# Building a Minibinder Interface on Endonuclease III, Step by Step

The target is endonuclease III from Thermofilum adornatum, possibly a single domain of it.

Target sequence: MQKIAEAIKPAGLYAQKSQAIKSLALFLMENYGCQIELLLKQGPEKVKEELGKIRGIGSKTIDVLLANYGYPVLPIDTHVKRTSIRIGLAPPGSYEKMQAHLHKVFSPEKRLEAHLYLIKLGRTFCLPRNPKCNVCPVSALCCYYKNKPQK

Starting binder, 86 residues: SKEEIYKREIKKFKEAYKKHGGKLTKEILKELFEELIKDYEEEVKKNPKNAEEIRNIFIELILKLAYLYALKQAGKDIEEVFEIFL

Structure prediction before any mutation:
């Protein structure tokens, strides 16, 4: 669990990382005695309500915390969104609508690892511009690749 | 069933991994991908009404294998990761 959590650190929070971490720490000190487990035990809805008020902490970051605690959620970042749409695992839509589709595809116990797989794919092969479809491991089953004009 | 297909393919992967002495080279990876694609096509022939579900299962399997290979290339001890994911 801890090793998986480290592998999915948000890349897009680089500049705001220390400020968001400070805000989270202050929130926990003031409300839960620095024990994030006390908040996490109260369920995903309560966690989203409480942490959603903290500037710099968005739905993806909250879902990463929930997933690493053991709740069966698949966090959606820009890589997961792009790859899942291109492959044909989910249609484009809101964070919540896309997550609902991906939750139908990936059984609860597989959601965190699917998140990791899709991020790695998006960083390595399924790039925003000029994706490397000719060497992509899923190209044979990928809707985007099958529908490319050059083929 | 989805779980039955998944478990069968994972078992095949574990057996092939052992047969290759715990090695996961680029050539071994290509063989495993080709076998997965072949198994996908056979499964769709047997159950054409479930083709979309079968496609999603095999996408998951291919992604898992590619991820394990990427971890091995990064110098990670994939035996521990292998047990976590499989």
């Amino acid at each position: 669990m801890q090793k998986i959590a480290e592998a999915i650190k948000p890349a897009g929070l680089y500049a705001q990382k220390s400020q968001a971490i400070k805000s989270l720490a202050l929130f926990l000190m003031e409300n839960y005695g620095c024990q994030i487990e006390l908040l996490l035990k109260q369920g995903p809805e309560k966690v989203k309500e409480e942490l959603g008020k903290i500037r710099g902490i968005g739905s993806k970051t909250i879902d990463v915390l929930l997933a690493n605690y053991g709740y069966p959620v698949l966090p959606i970042d820009t890589h997961v969104k792009r790859t899942s749409i291109r492959i044909g695992l989910a249609p484009p839509g809101s964070y919540e609508k896309m997550q609902a589709h991906l939750h139908k595809v990936f059984s609860p116990e597989k959601r965190l690892e699917a998140h990791l797989y899709l991020i790695k794919l998006g960083r390595t092969f399924c790039l925003p511009r000029n994706p490397k479809c000719n060497v992509c491991p899923v190209s044979a089953l990928c809707c985007y690749y099958k529908n490319k004009p050059q083929k | 069933s989805k779980e039955e297909i998944y478990k069968r393919e994972i078992k095949k992967f574990k057996e092939a991994y052992k047969k290759h002495g715990g090695k996961l080279t680029k050539e071994i990876l290509k063989e495993l991908f080709e076998e997965l694609i072949k198994d996908y096509e056979e499964e769709v022939k047997k159950n054409p009404k479930n083709a979309e579900e079968i496609r999603n299962i095999f996408i998951e399997l291919i992604l898992k294998l590619a991820y394990l290979y990427a971890l091995k290339q990064a110098g990670k001890d994939i035996e521990e990761v292998f047990e976590i994911f499989l």

Every structure and every outcome below is computed by a prediction model, and none has been tested in the laboratory.

## From P137 to the face of helix 3

Step 1 is the swap F33L. The baseline, meaning the best design so far, is simply the starting design here. Its F33 sits on the binder's helix 2 and rests against the target's P137. With leucine there, predicted binding is about level, and the baseline stays as it is. L33 still touches P137, and the binder's L63 also reaches the target's L118. Both side chains are greasy, which is probably why either one suits the proline.

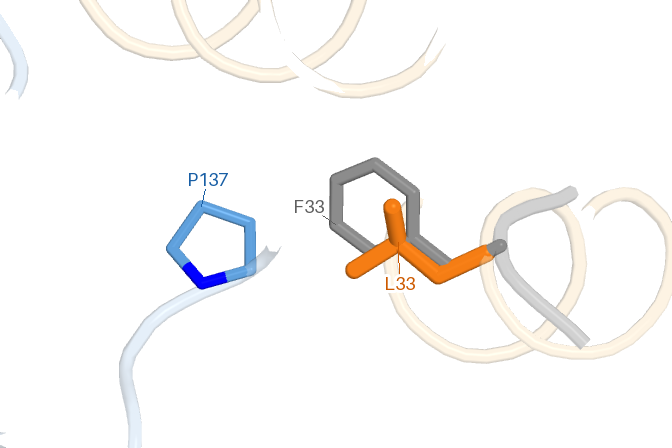
The swap F33L beside the target's P137, with the old side chain in gray, the new one in orange and the target's residues in blue. Here and below, any dashes link polar atoms that lie close in one sampled model; the description keeps to bonds found in a majority of the models.

Step 2 is L63F, on the binder's helix 3. L63 nestles against the target's Y117, L121 and V138, a greasy patch. The phenylalanine version is expected to be a much weaker binder, so the baseline is kept. The model no longer settles on a reliable way for the two proteins to meet, which leaves no new contacts to read. Phenylalanine is just as greasy but bulkier, so the likely trouble is size.

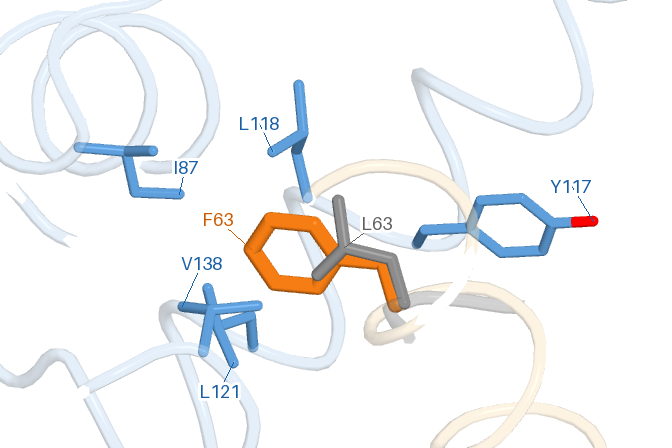
The swap L63F, laid onto the earlier design's pose, near the target's Y117, L118, L121 and V138.

Step 3 is Y67L, one helical turn further along helix 3. Y67 touches the target's L116, Y117 and K120. Once it becomes leucine, predicted binding is much weaker, and the swap is dropped. Again the model gives no dependable pose. Leucine keeps the greasy character but loses the aromatic ring and the hydroxyl, so greasiness alone is probably not enough here.

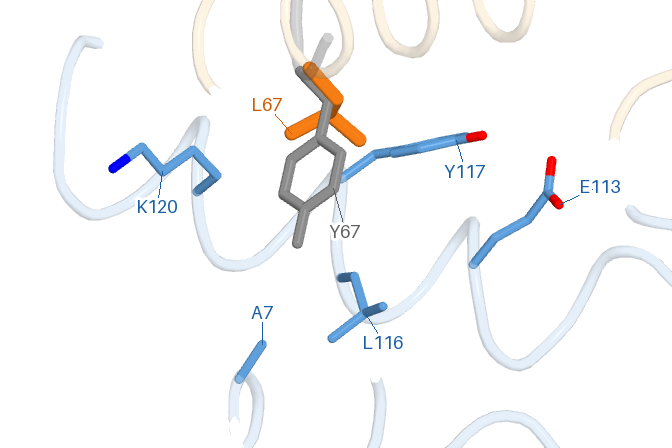
The swap Y67L, laid onto the earlier design's pose, near the target's L116, Y117 and K120.

Step 4 makes two swaps on helix 3 together, I59V and K64F. I59 touches the target's I87, L89 and L141. K64 forms a salt bridge with the target's E113, and it also hydrogen-bonds to Y117 and lies against it. The double variant is expected to bind far more weakly, so the baseline does not move. No trustworthy arrangement remains to compare. Phenylalanine cannot replace the positive charge facing E113, which may matter, but the pair cannot be split into separate effects.

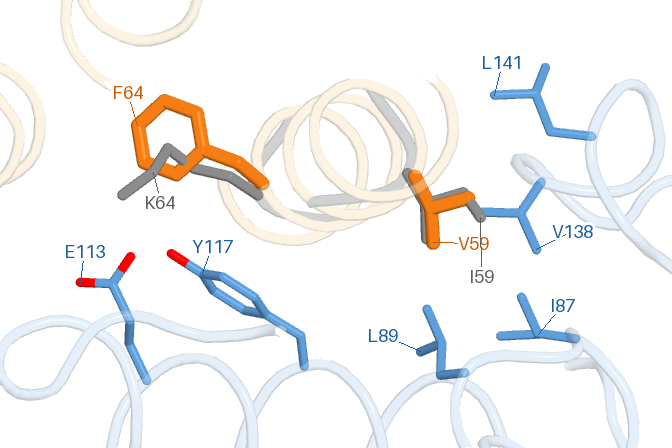
The swaps I59V and K64F, laid onto the earlier design's pose, near the target's I87, L89, E113, Y117 and L141.

Step 5 is E60Y, also on helix 3. E60 touches the target's F106, but its negative charge sits close to another negative charge, the target's E113. The tyrosine version is expected to be a stronger binder, and E60Y joins the baseline. Y60 touches F106, K110 and Y117 and hydrogen-bonds to E113, while L63 gains a contact with L118. The likely reason is that tyrosine removes the clash of like charges and offers an aromatic surface in its place.

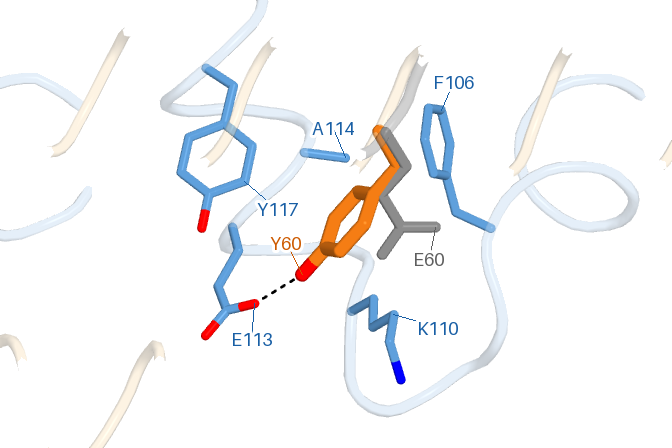
The swap E60Y near the target's F106, K110, E113, A114 and Y117.

## The L141 contact and the K110 region

Step 6 is Y40L, on helix 2. Y40 has one listed neighbor on the target, L141. Leucine might look like a natural partner for another leucine, yet predicted binding is much weaker and the baseline keeps its tyrosine. The model finds no reliable pose for the variant. Leucine lacks tyrosine's ring and hydroxyl, and one of these probably matters, though a single contact with L141 hardly accounts for so large a drop.

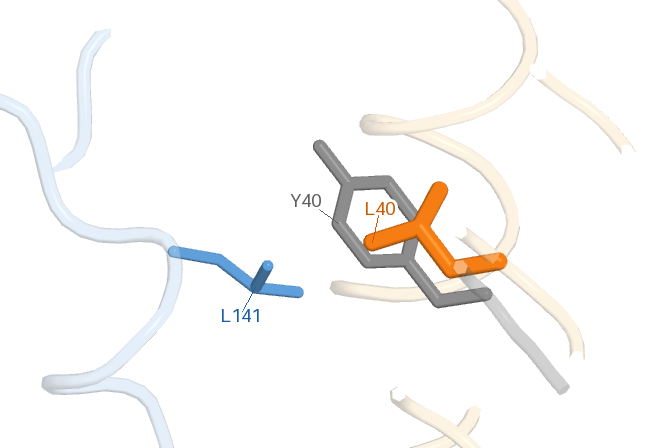
The swap Y40L beside the target's L141.

Step 7 returns to the same residue with Y40V. The tyrosine being replaced still rests against the target's L141, and valine is smaller than leucine. This variant, too, is expected to be a much weaker binder, and it is set aside. Its pose is equally uncertain. Like leucine, valine is greasy but has neither ring nor hydroxyl, so the same inference fits both.

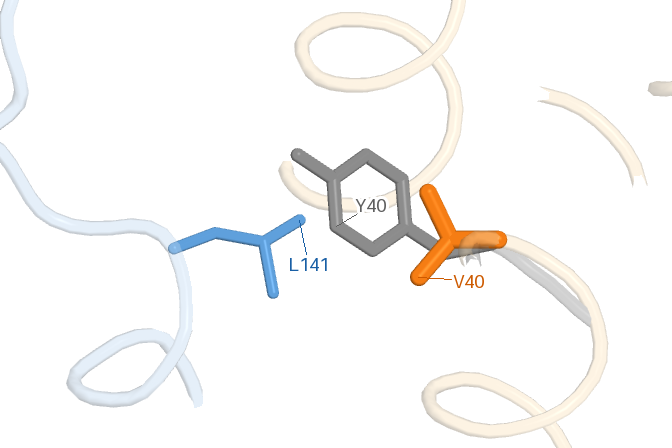
The swap Y40V, laid onto the earlier design's pose, beside the target's L141.

Step 8 combines Y6M on helix 1 with K76F in a loop. Y6 lies against the target's K110, whereas K76 has no steady contact with the target. Together the swaps make predicted binding much weaker, and neither is carried forward. The model offers no firm pose. Methionine gives up the aromatic ring next to a lysine, and phenylalanine puts a greasy group where a charged one was; either change, or both, could be responsible.

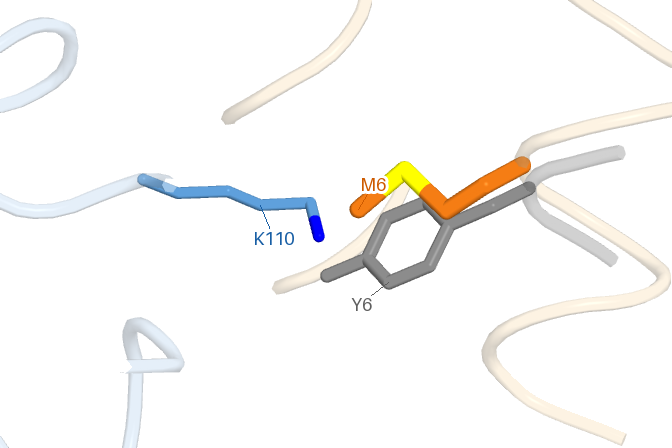
The swap Y6M beside the target's K110.

Step 9 pairs two helix 3 swaps, I59L and Y67T. I59 touches the target's I87, L89 and L141, and Y67 contributes its contacts with the target's helical residues, Y117 among them. The outcome is a much weaker predicted binder, so the baseline stands. No new contacts can be trusted. Threonine keeps a hydroxyl but has no ring, which fits the idea that position 67 needs its aromatic group, although I59L may share the blame.

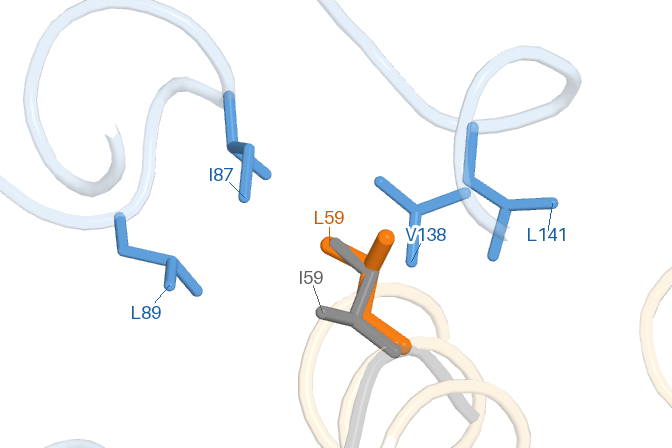
The swap I59L near the target's I87, L89, V138 and L141.

Step 10 combines Y6D on helix 1 with F58V on helix 3. Y6 lies against the target's K110, and F58 only grazes the target's L141. The double variant is expected to be a weaker binder, though this time the model still places it on the target. The baseline is kept. D6 forms a salt bridge with K110 but also sits near the like charge of E109. V58 makes a fuller contact with L141, while the binder's R55 and I62 lose theirs. Y60 adds a contact with E113, and E3 is no longer close to E109. A mixed charge environment around D6 may limit what the salt bridge is worth, but the two swaps cannot be told apart.

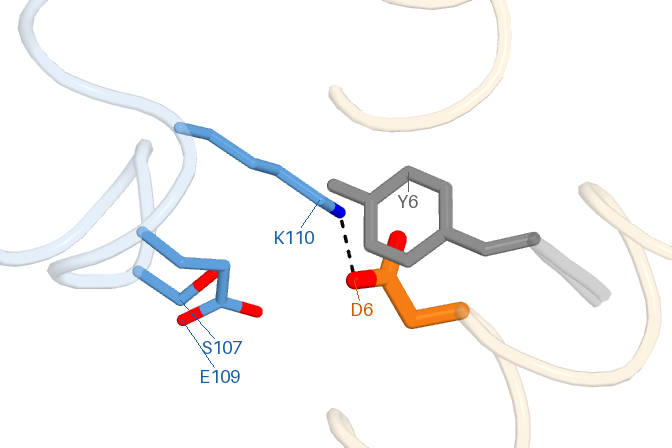
The swap Y6D near the target's S107, E109 and K110.

## Helix 3 from the I87 loop to F125

Step 11 joins R55Y on helix 3 to F85L on helix 4. R55 hydrogen-bonds to the backbone of the target's I87, G88 and L141 and also lies against L141. F85 touches the target's E113 and Y117. Predicted binding is much weaker with both swaps, and the baseline remains. The pose is lost as well. Tyrosine is shorter than arginine and has no positive charge, so it may not replace those hydrogen bonds, but F85L changes at the same time.

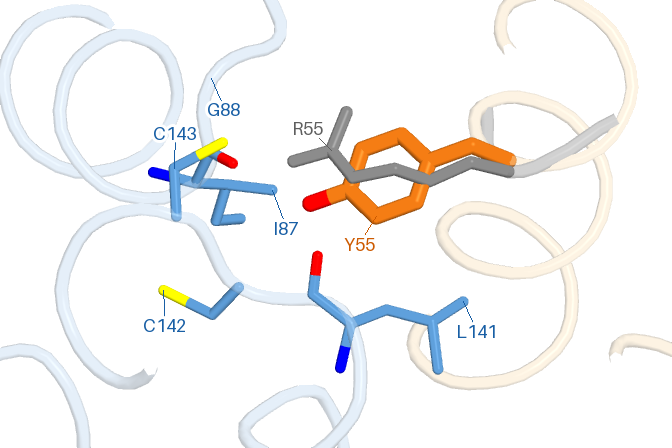
The swap R55Y, laid onto the earlier design's pose, near the target's I87, G88 and L141.

Step 12 is A66R, on helix 3. The small A66 touches only the target's P137. With arginine in its place the design is expected to be a stronger binder, and A66R is carried forward. R66 keeps P137 and adds the target's F125. Some contacts elsewhere disappear: L63 with L118, Y67 with L116, and F85 with Y117. The longer side chain, with more surface to offer, is the probable source of the gain.

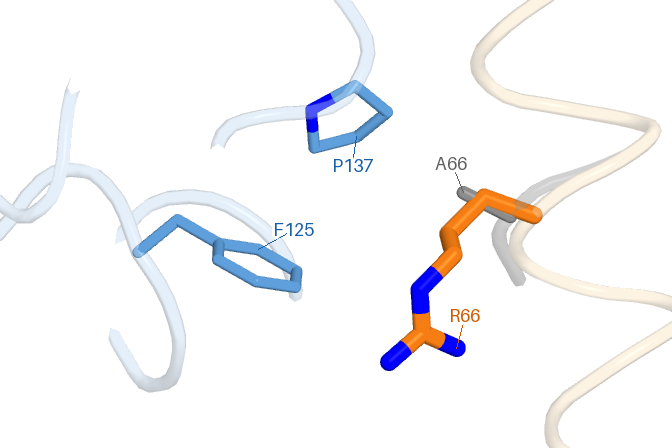
The swap A66R near the target's F125 and P137.

Step 13 makes two swaps on helix 3, N56Q and F58Y. N56 rests against the target's V105, and F58 just grazes L141. Predicted binding is stronger, and both swaps enter the baseline. Yet the contacts look the same as before: Q56 still meets V105, and Y58 still only brushes L141. They do not explain the gain, and the two swaps cannot be credited separately.

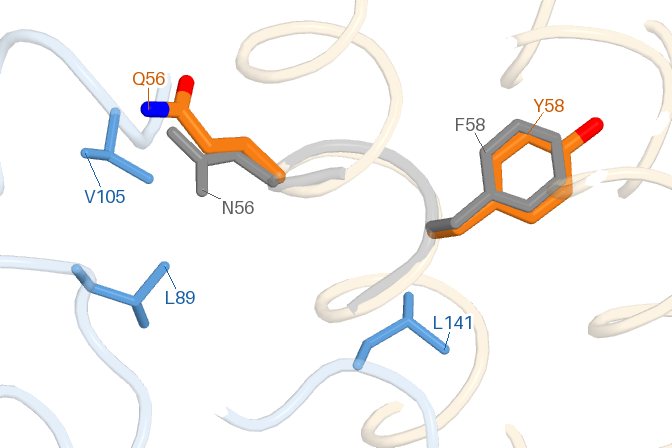
The swaps N56Q and F58Y near the target's V105 and L141.

## Around E113, A140 and P137

Step 14 is F85I, on helix 4. In the current baseline F85 touches only the target's E113. Isoleucine leaves predicted binding about where it was, so the baseline is unchanged. I85 keeps the contact with E113. An aromatic ring is probably not essential at this position.

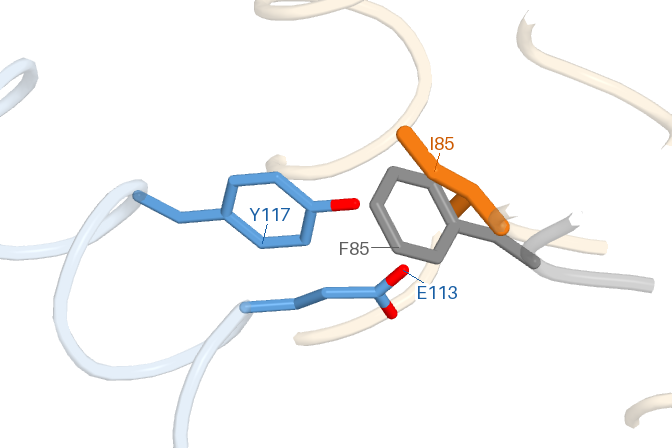
The swap F85I near the target's E113 and Y117.

Step 15 is I37T, on helix 2. I37 rests against the target's A140. The threonine version comes out roughly equal in predicted binding, and the baseline keeps its isoleucine. T37 now does little more than graze A140. Threonine is smaller and more polar, so this contact probably contributes little.

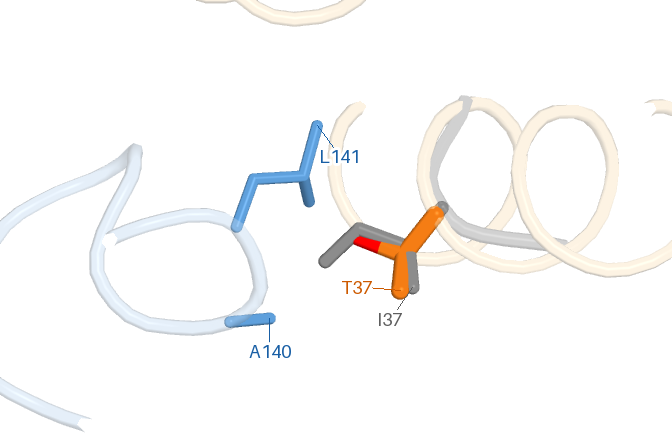
The swap I37T near the target's A140 and L141.

Step 16 is Y60R, at the helix 3 position changed in step 5. Y60 touches the target's F106, K110, A114 and Y117 and hydrogen-bonds to E113. Arginine could in principle pair with E113, but the variant is expected to be a much weaker binder and is dropped. No dependable pose results. Arginine lacks the aromatic ring and brings a positive charge toward K110, and either could be the cause.

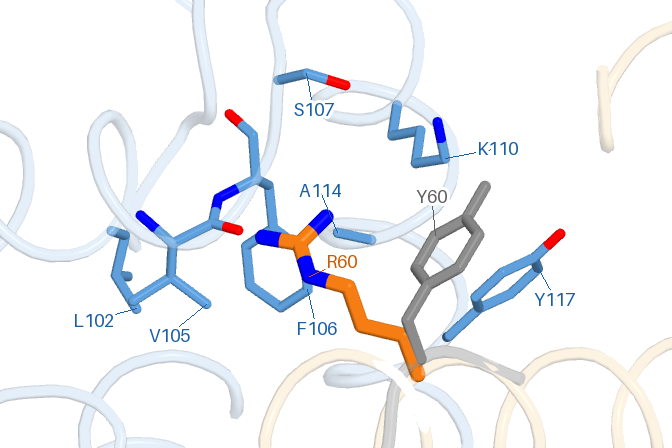
The swap Y60R, laid onto the earlier design's pose, near the target's F106, K110, A114 and Y117.

Step 17 is I59W, tried alone. I59 touches the target's I87 and L141. Predicted binding is much weaker with tryptophan, and the baseline holds. The model cannot place the variant with any certainty. Tryptophan is far larger than isoleucine, so the site probably lacks room for it.

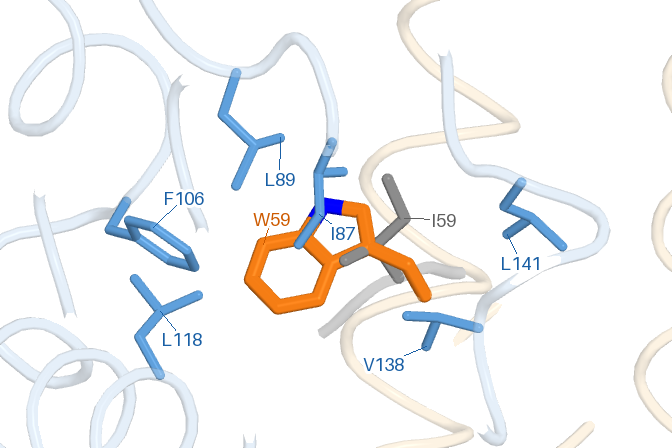
The swap I59W near the target's I87, L89 and L141.

Step 18 is Y60E, which puts the starting design's own residue back into the current baseline. The tyrosine it replaces has the same contacts as in step 16, including the hydrogen bond to E113. The reverted design is expected to bind much more weakly, and Y60 stays. Bringing a negative charge back near E113 fits the direction of the change. It does not explain why the pose is lost, since the starting design holds one with the same glutamate.

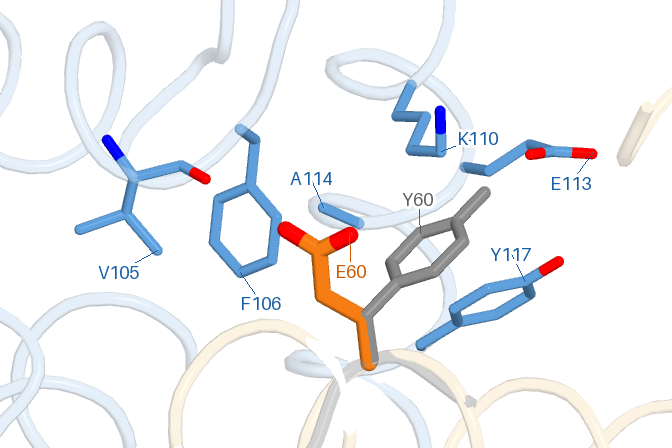
The swap Y60E, laid onto the earlier design's pose, near the target's F106, K110, E113, A114 and Y117.

Step 19 is I62R, on helix 3. I62 lies against the target's P137, V138 and L141. Despite the change from greasy to charged, predicted binding is about the same, and the baseline keeps I62. R62 hydrogen-bonds to the backbone of P137 in place of the greasy contacts. That new bond may offset what is lost.

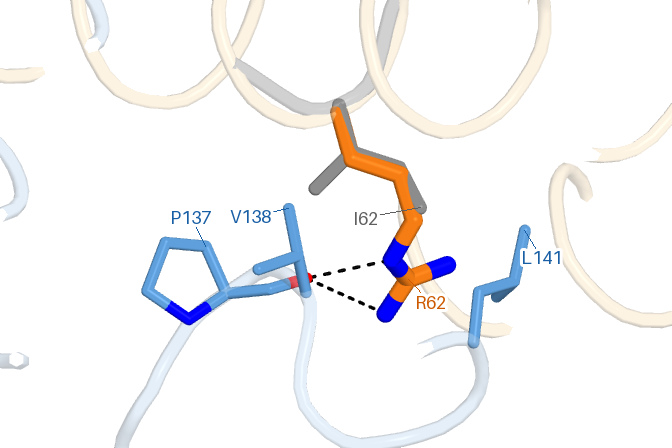
The swap I62R near the target's P137, V138 and L141.

## The whole complex

The overall best is the baseline from step 13, which carries E60Y, A66R, N56Q and F58Y. It is expected to be a much stronger binder than the starting design.

Final design: SKEEIYKREIKKFKEAYKKHGGKLTKEILKELFEELIKDYEEEVKKNPKNAEEIRQIYIYLILKLRYLYALKQAGKDIEEVFEIFL

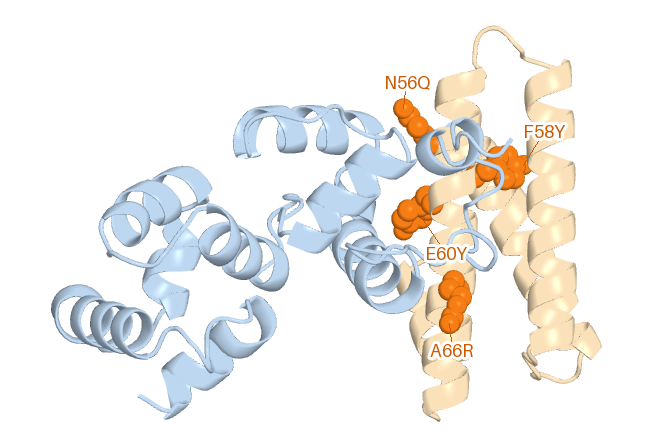
The whole final complex, with the target in pale blue, the binder in pale orange and the side chains that differ from the start as orange spheres.

## What this target wants from a binder

The predictions favor a binder whose helix 3 carries most of the interface. Position 60 should be tyrosine, which meets F106, K110, A114 and Y117 and hydrogen-bonds to E113; both charged alternatives fare much worse in the improved design. Position 63 wants leucine rather than the bulkier phenylalanine. Position 67 favors tyrosine, and on helix 2 so does position 40, where neither leucine nor valine will do. Position 59 favors isoleucine: tryptophan fails alone, while valine and leucine fail only in company with other swaps.

Near P137 and F125, a long arginine at position 66 is favored over alanine. Glutamine at 56 and tyrosine at 58 help as a pair, for reasons the contacts do not show. Keeping R55, K64 and Y6 looks prudent, given their hydrogen bonds, salt bridge or contact with K110, but each was changed only alongside another residue, so its own importance is unproven.

Other positions are more forgiving. Leucine at 33, threonine at 37, isoleucine at 85 and arginine at 62 each leave predicted binding about level, so these are places where other properties could be tuned. What the predictions advise against is extra bulk at 59 or 63, the loss of the tyrosines at 40, 60 and 67, and a negative charge facing E113.